Tuning a nanobody against a DUF503 protein

The starting design was a 126-residue nanobody (VHH) aimed at a DUF503 domain-containing protein from an Acidimicrobiia bacterium. The target sequence may represent just one domain of that protein.

Target sequence: MDARALEVGLRLSNVHSLKAKRSVVRHVITDLHKAFPHIGIAEVDHQDQWQRATLGLALVAQRPGMLDRVTQEITRFLDRRPDVELLSIAAAYLDPEA

Starting nanobody: QVQLQESGGGLVQAGGSLRLSCAASERISSLIIMGWFRQGPGKEREFAAAISLPGDRTYYADSVKGRFTISRDNDKNTVYLQMNSLKPDDTAVYYCAASHTVYFLGRNRPENYDYWGQGTQVTVSS

Every structure and binding outcome here came from computation, with nothing measured in the laboratory. Residues are numbered sequentially along each chain, not by an antibody scheme. Target residues are labelled as such, and all others belong to the nanobody.

The nanobody sat across a target helix and the neighbouring strands. CDR3 ran along one strand, with H100, V102 and F104 forming backbone hydrogen bonds to target A91, I89 and L87. T101 and Y103 rested on target A90 and S88, while F104 covered target residues 86 to 89. In CDR1, R27 and S29 engaged target D68, R27 also touched target P64, and I32 lay against target I89 and A91. In CDR2, P54 met target T75 and I89, and R57 formed a salt bridge with target D79.

Each design below was made from, and compared with, the baseline, meaning the best design up to that point.

Design 1. H100Y, in CDR3, ranked about level with the baseline and was not kept. Tyrosine preserved the backbone hydrogen bond to target A91, which needs no particular side chain. It also added packing against target Y93, as did S30, but these extra contacts brought no clear benefit.

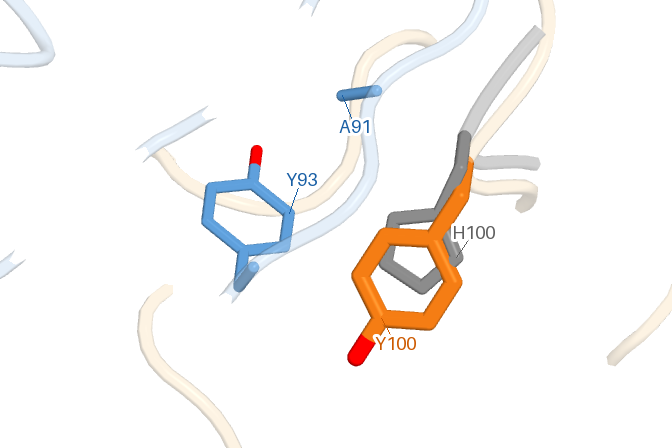
H100Y beside target A91 and Y93, with the old side chain in gray, the new one in orange and target residues in blue. Each close-up shows one of several predicted models, with close polar atoms joined by dashes; the discussion ignores those that don't recur across predictions.

Design 2. T101G, in CDR3, was predicted to destabilize the complex severely and was discarded. Threonine had rested on target A90, and without it the model could not place the nanobody reliably. Glycine removes that packing and loosens the backbone, which may matter in a segment that pairs with a strand.

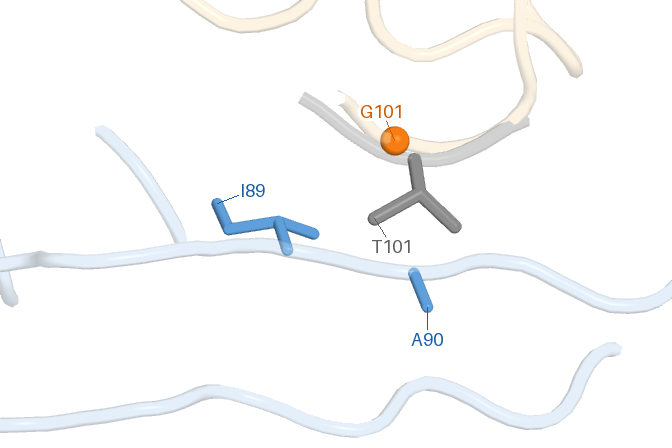
T101G laid onto the earlier design's pose, with target I89 and A90.

Design 3. L53W, in CDR2, left predicted binding essentially unchanged, so leucine stayed. It had only grazed target T71 and Q72, whereas tryptophan lay against both and reached target D68. Covering this polar stretch of helix with a large ring apparently offered little.

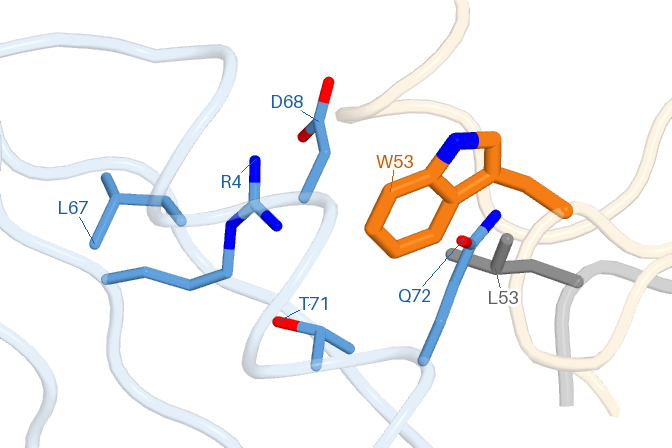
L53W near target R4, L67, D68, T71 and Q72.

Design 4. R57Y, in CDR2, ranked better and became the baseline. The salt bridge to target D79 gave way to packing against target T75 on the same helix. An exposed ion pair competes with water and often contributes less than it appears to, so a ring resting on threonine may have been a good trade in this setting.

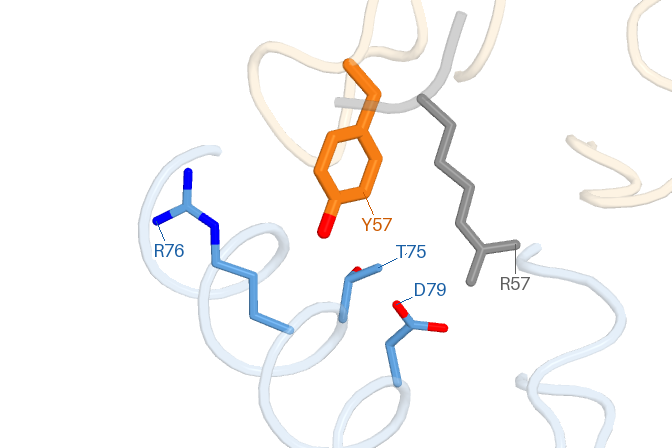
R57Y with target T75, R76 and D79.

Design 5. G55S, in CDR2, made binding less likely, by the model, and was dropped. Glycine had been in marginal contact with target Q72, and the serine variant had no dependable docked position. A small polar group may have been awkward beside the helix, but the contacts did not reveal the cause.

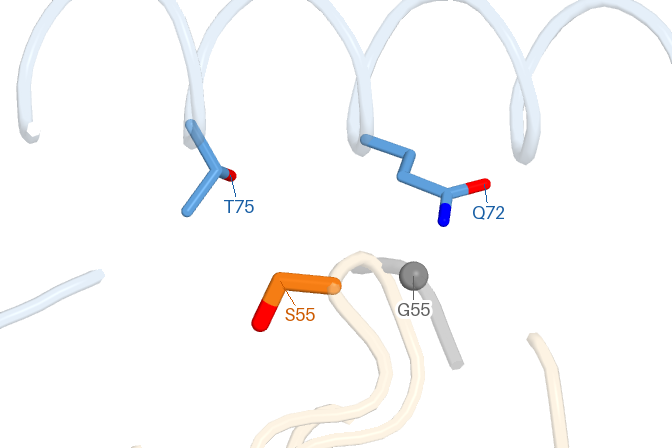
G55S near target Q72 and T75.

Design 6. L105R, in CDR3, was predicted to improve binding and was carried forward. Leucine had scarcely reached target E85, while arginine formed a salt bridge with it. The new positive charge also came close to target R11, but the attraction seemingly outweighed that repulsion.

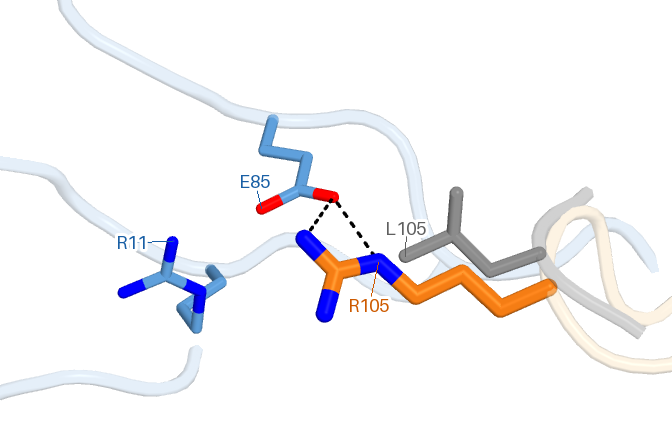
L105R with target R11 and E85.

Design 7. S30T, in CDR1, made no appreciable difference to the ranking and was set aside. Serine had touched target Y93, and threonine, with its extra methyl group, extended the contact to target A91 and A92. Broader contact near the end of the strand did not translate into a predicted gain.

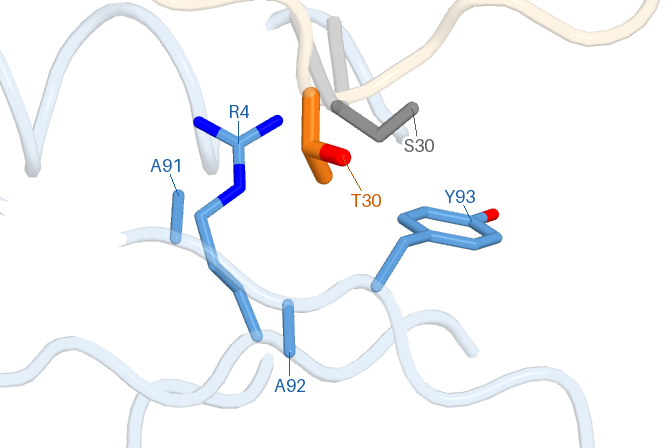
S30T among target R4, A91, A92 and Y93.

Design 8. G55L, in CDR2, ranked much like the baseline, which stayed in place. Where glycine had brushed target Q72 and R76, leucine settled against target T75. Since a larger side chain was tolerated, serine's poor result in design 5 probably did not reflect a strict need for glycine.

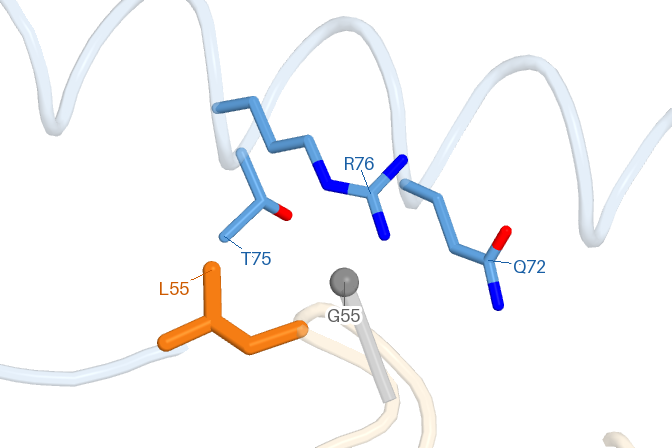
G55L with target Q72, T75 and R76.

Design 9. S29G/T101P, in CDR1 and CDR3, was predicted to impair binding sharply and was rejected. In the baseline, S29 had hydrogen-bonded to target R4 and T101 had lain on target A90. The variant could not be positioned with confidence. Glycine lacks serine's hydroxyl, and proline fits poorly in most strands, so either mutation could have been responsible.

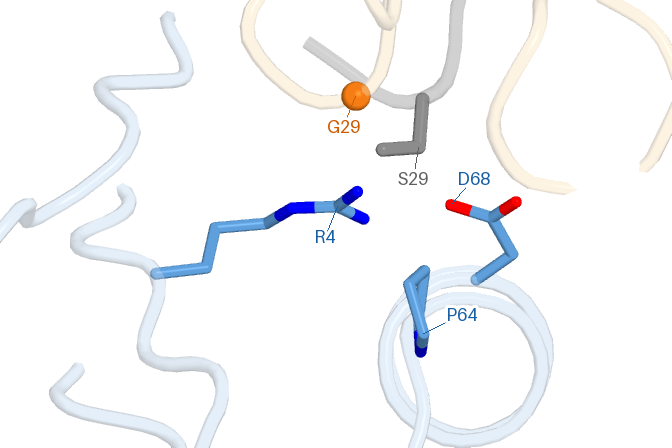
S29G laid onto the earlier design's pose, with target R4, P64 and D68.

Design 10. I32F/G55L, in CDR1 and CDR2, was predicted to stabilize the complex, and both mutations joined the baseline. Phenylalanine kept isoleucine's contacts with target I89 and A91 and added target L6, T71 and A90, spanning a largely nonpolar patch between the strands and the helix. L55 lay against target T75 and R76, and S29 gained a hydrogen bond to target D68. Because G55L alone had been neutral on the same baseline, the gain probably came from F32, by itself or together with L55.

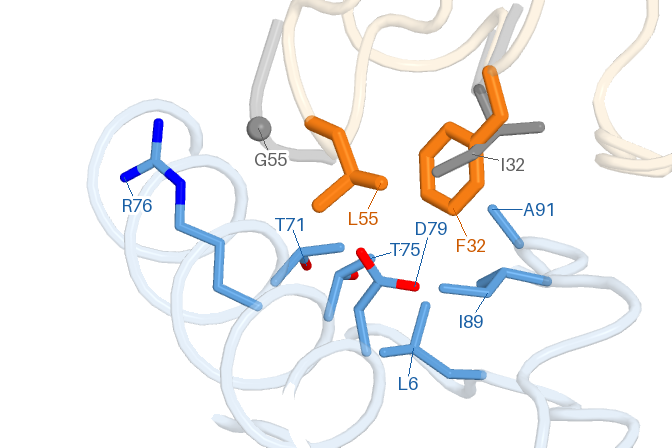
I32F/G55L with target L6, T71, T75, R76, D79, I89 and A91.

Design 11. Y103D, in CDR3, ranked worse, so tyrosine was retained. Its ring had covered target S88, whereas the short aspartate hardly reached target L87 or S88. New contacts from L55 to target D79 and from R105 to target L87 did not compensate. The strand surface probably suited a broad ring better than a charge with no partner.

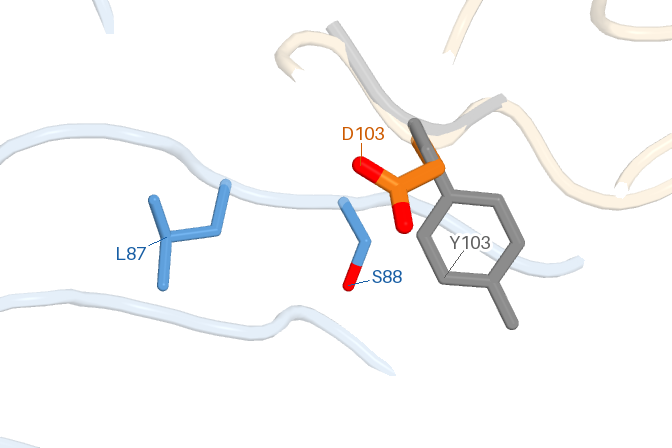
Y103D beside target L87 and S88.

Design 12. P54T, in CDR2, was more likely to bind, by the model, and took over as the baseline. Both residues rested on target T75, so the visible changes lay elsewhere: L55 and Y57 gained packing on target D79, and R105 on target L87. Removing proline's backbone constraint may have let the loop settle against the helix.

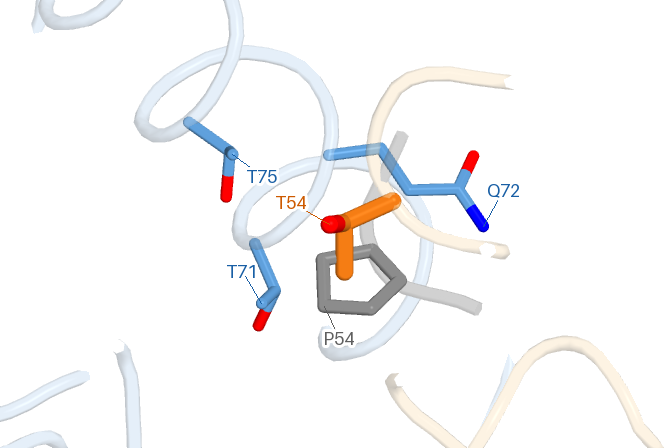
P54T with target T71, Q72 and T75.

Design 13. Y57R, a reversion in CDR2, had no clear effect on predicted binding, and tyrosine remained. By now Y57 both touched and hydrogen-bonded to target D79, and arginine replaced those contacts with a salt bridge. The advantage of tyrosine in design 4 therefore seemed to depend on its surroundings, which had since changed.

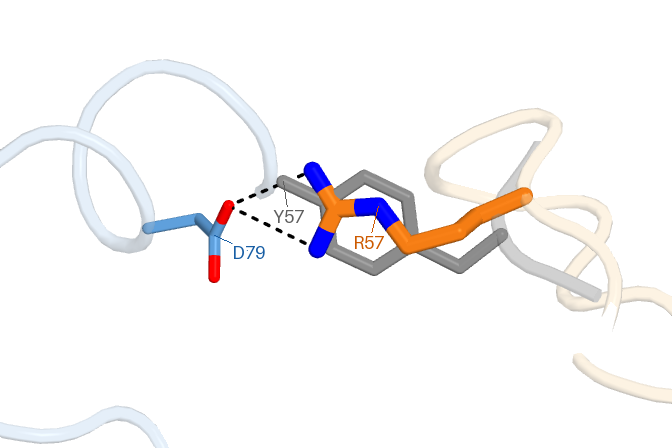
Y57R beside target D79.

Design 14. V102R/R105K, both in CDR3, ranked far worse and was abandoned. R102 kept the backbone hydrogen bond to target I89 but put a long, charged side chain beside that nonpolar residue. K105 only skimmed target E85, losing arginine's salt bridge and its packing on target L87. Y57 also lost its hold on target D79. The two mutations were not tested separately, so neither could take the blame alone.

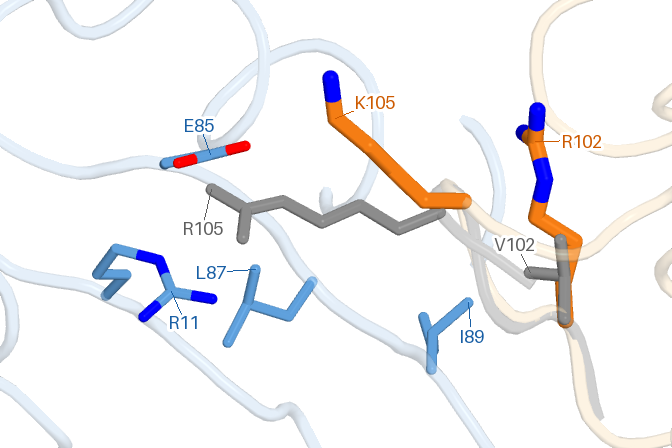
V102R/R105K with target R11, E85, L87 and I89.

Design 15. H100Y/R107T, both in CDR3, was predicted to improve binding and became the baseline. Y100 kept the backbone hydrogen bond to target A91 but lacked the packing on target Y93 that histidine had by then acquired. Neither residue at position 107 made steady contact with the target, so the contacts did not explain the gain. H100Y had been neutral in design 1, but on a different baseline, which left the credit unresolved.

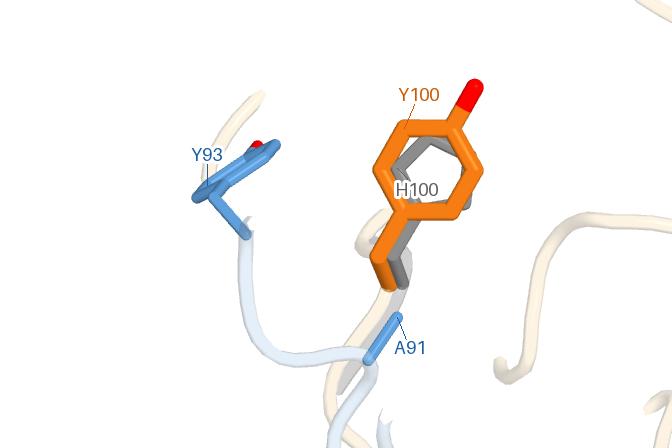
H100Y with target A91 and Y93.

Design 16. F32I/T54P, which restored the starting residues in CDR1 and CDR2, was predicted to destabilize the complex and was not adopted. Isoleucine still touched target I89 and A91 but gave up target L6, T71 and A90. Proline met target T75 as threonine had, and V102 gained packing on target I89. The result agreed with designs 10 and 12 without separating the two reversions.

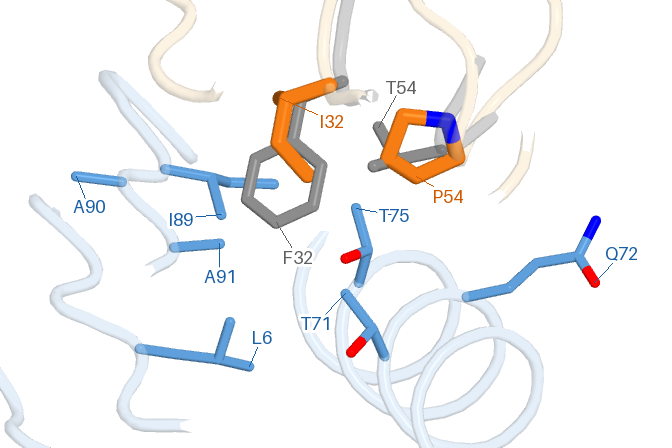
F32I/T54P with target L6, T71, Q72, T75, I89, A90 and A91.

Design 17. S30N, in CDR1, ranked below the baseline, so serine stayed. It had only lightly touched target R4 and D68. Asparagine hydrogen-bonded to target R4, and L53 gained a backbone hydrogen bond to target Q72. However, L55 and Y57 lost their packing on target D79, and F104 its packing on target L87. The new bonds may have come with a shift that loosened other parts of the interface.

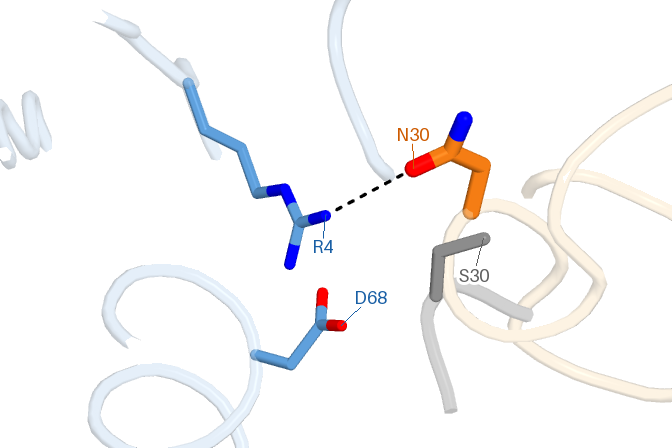
S30N near target R4 and D68.

Design 18. T54I, in CDR2, was about as likely to bind as the baseline, by the model, and was not kept. Isoleucine retained the contact with target T75 and added target T71, Q72 and I89. The tie between these two branched residues suggested that neither threonine's hydroxyl nor the extra packing was decisive.

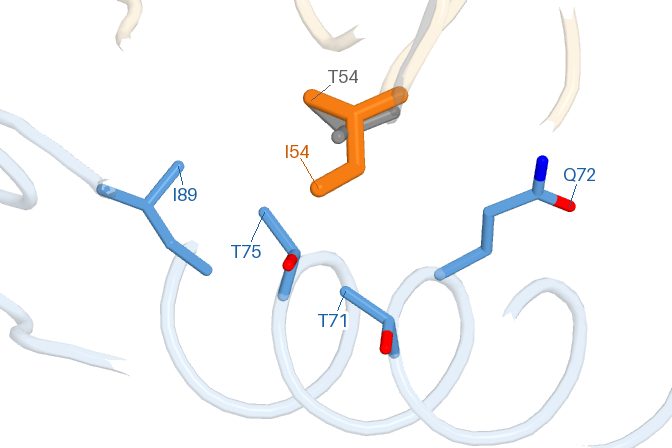
T54I with target T71, Q72, T75 and I89.

The best design overall was design 15, carrying I32F/P54T/G55L/R57Y/H100Y/L105R/R107T. It ranked far better than the start, and its interface was predicted with confidence.

Final nanobody: QVQLQESGGGLVQAGGSLRLSCAASERISSLFIMGWFRQGPGKEREFAAAISLTLDYTYYADSVKGRFTISRDNDKNTVYLQMNSLKPDDTAVYYCAASYTVYFRGTNRPENYDYWGQGTQVTVSS

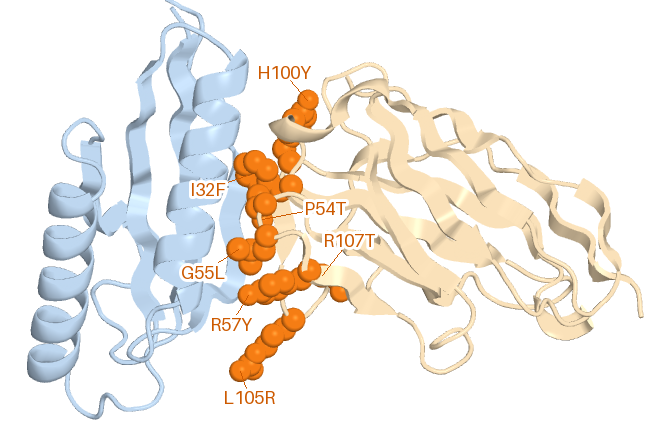
The whole final complex, with the target in pale blue, the nanobody in pale orange and the side chains that differ from the start as orange spheres.

For this target, the predictions favor a CDR3 that pairs with the strand, using the backbone at positions 100, 102 and 104 to bond with target A91, I89 and L87. The preferred side chains along it are threonine at 101 over target A90, tyrosine at 103 over target S88, and arginine at 105 to meet target E85. V102 and F104 provide nonpolar side chains beside the strand, although F104 was never varied.

Between the strands and the helix, the predictions favor phenylalanine at 32 to cover target L6, T71, I89, A90 and A91. Along the helix, they favor threonine or isoleucine at 54, allow leucine at 55, and accept either tyrosine or arginine at 57 facing target D79 once the other mutations are in place. R27 and S29 supply polar partners for target D68.

The predictions argue against glycine at 101, aspartate at 103, serine at 55 and asparagine at 30, and against the pairs S29G/T101P, V102R/R105K and F32I/T54P. Extra contacts at 30, 53 and 54 did not by themselves improve predicted binding, so each mutation is best judged by what it does to the whole interface.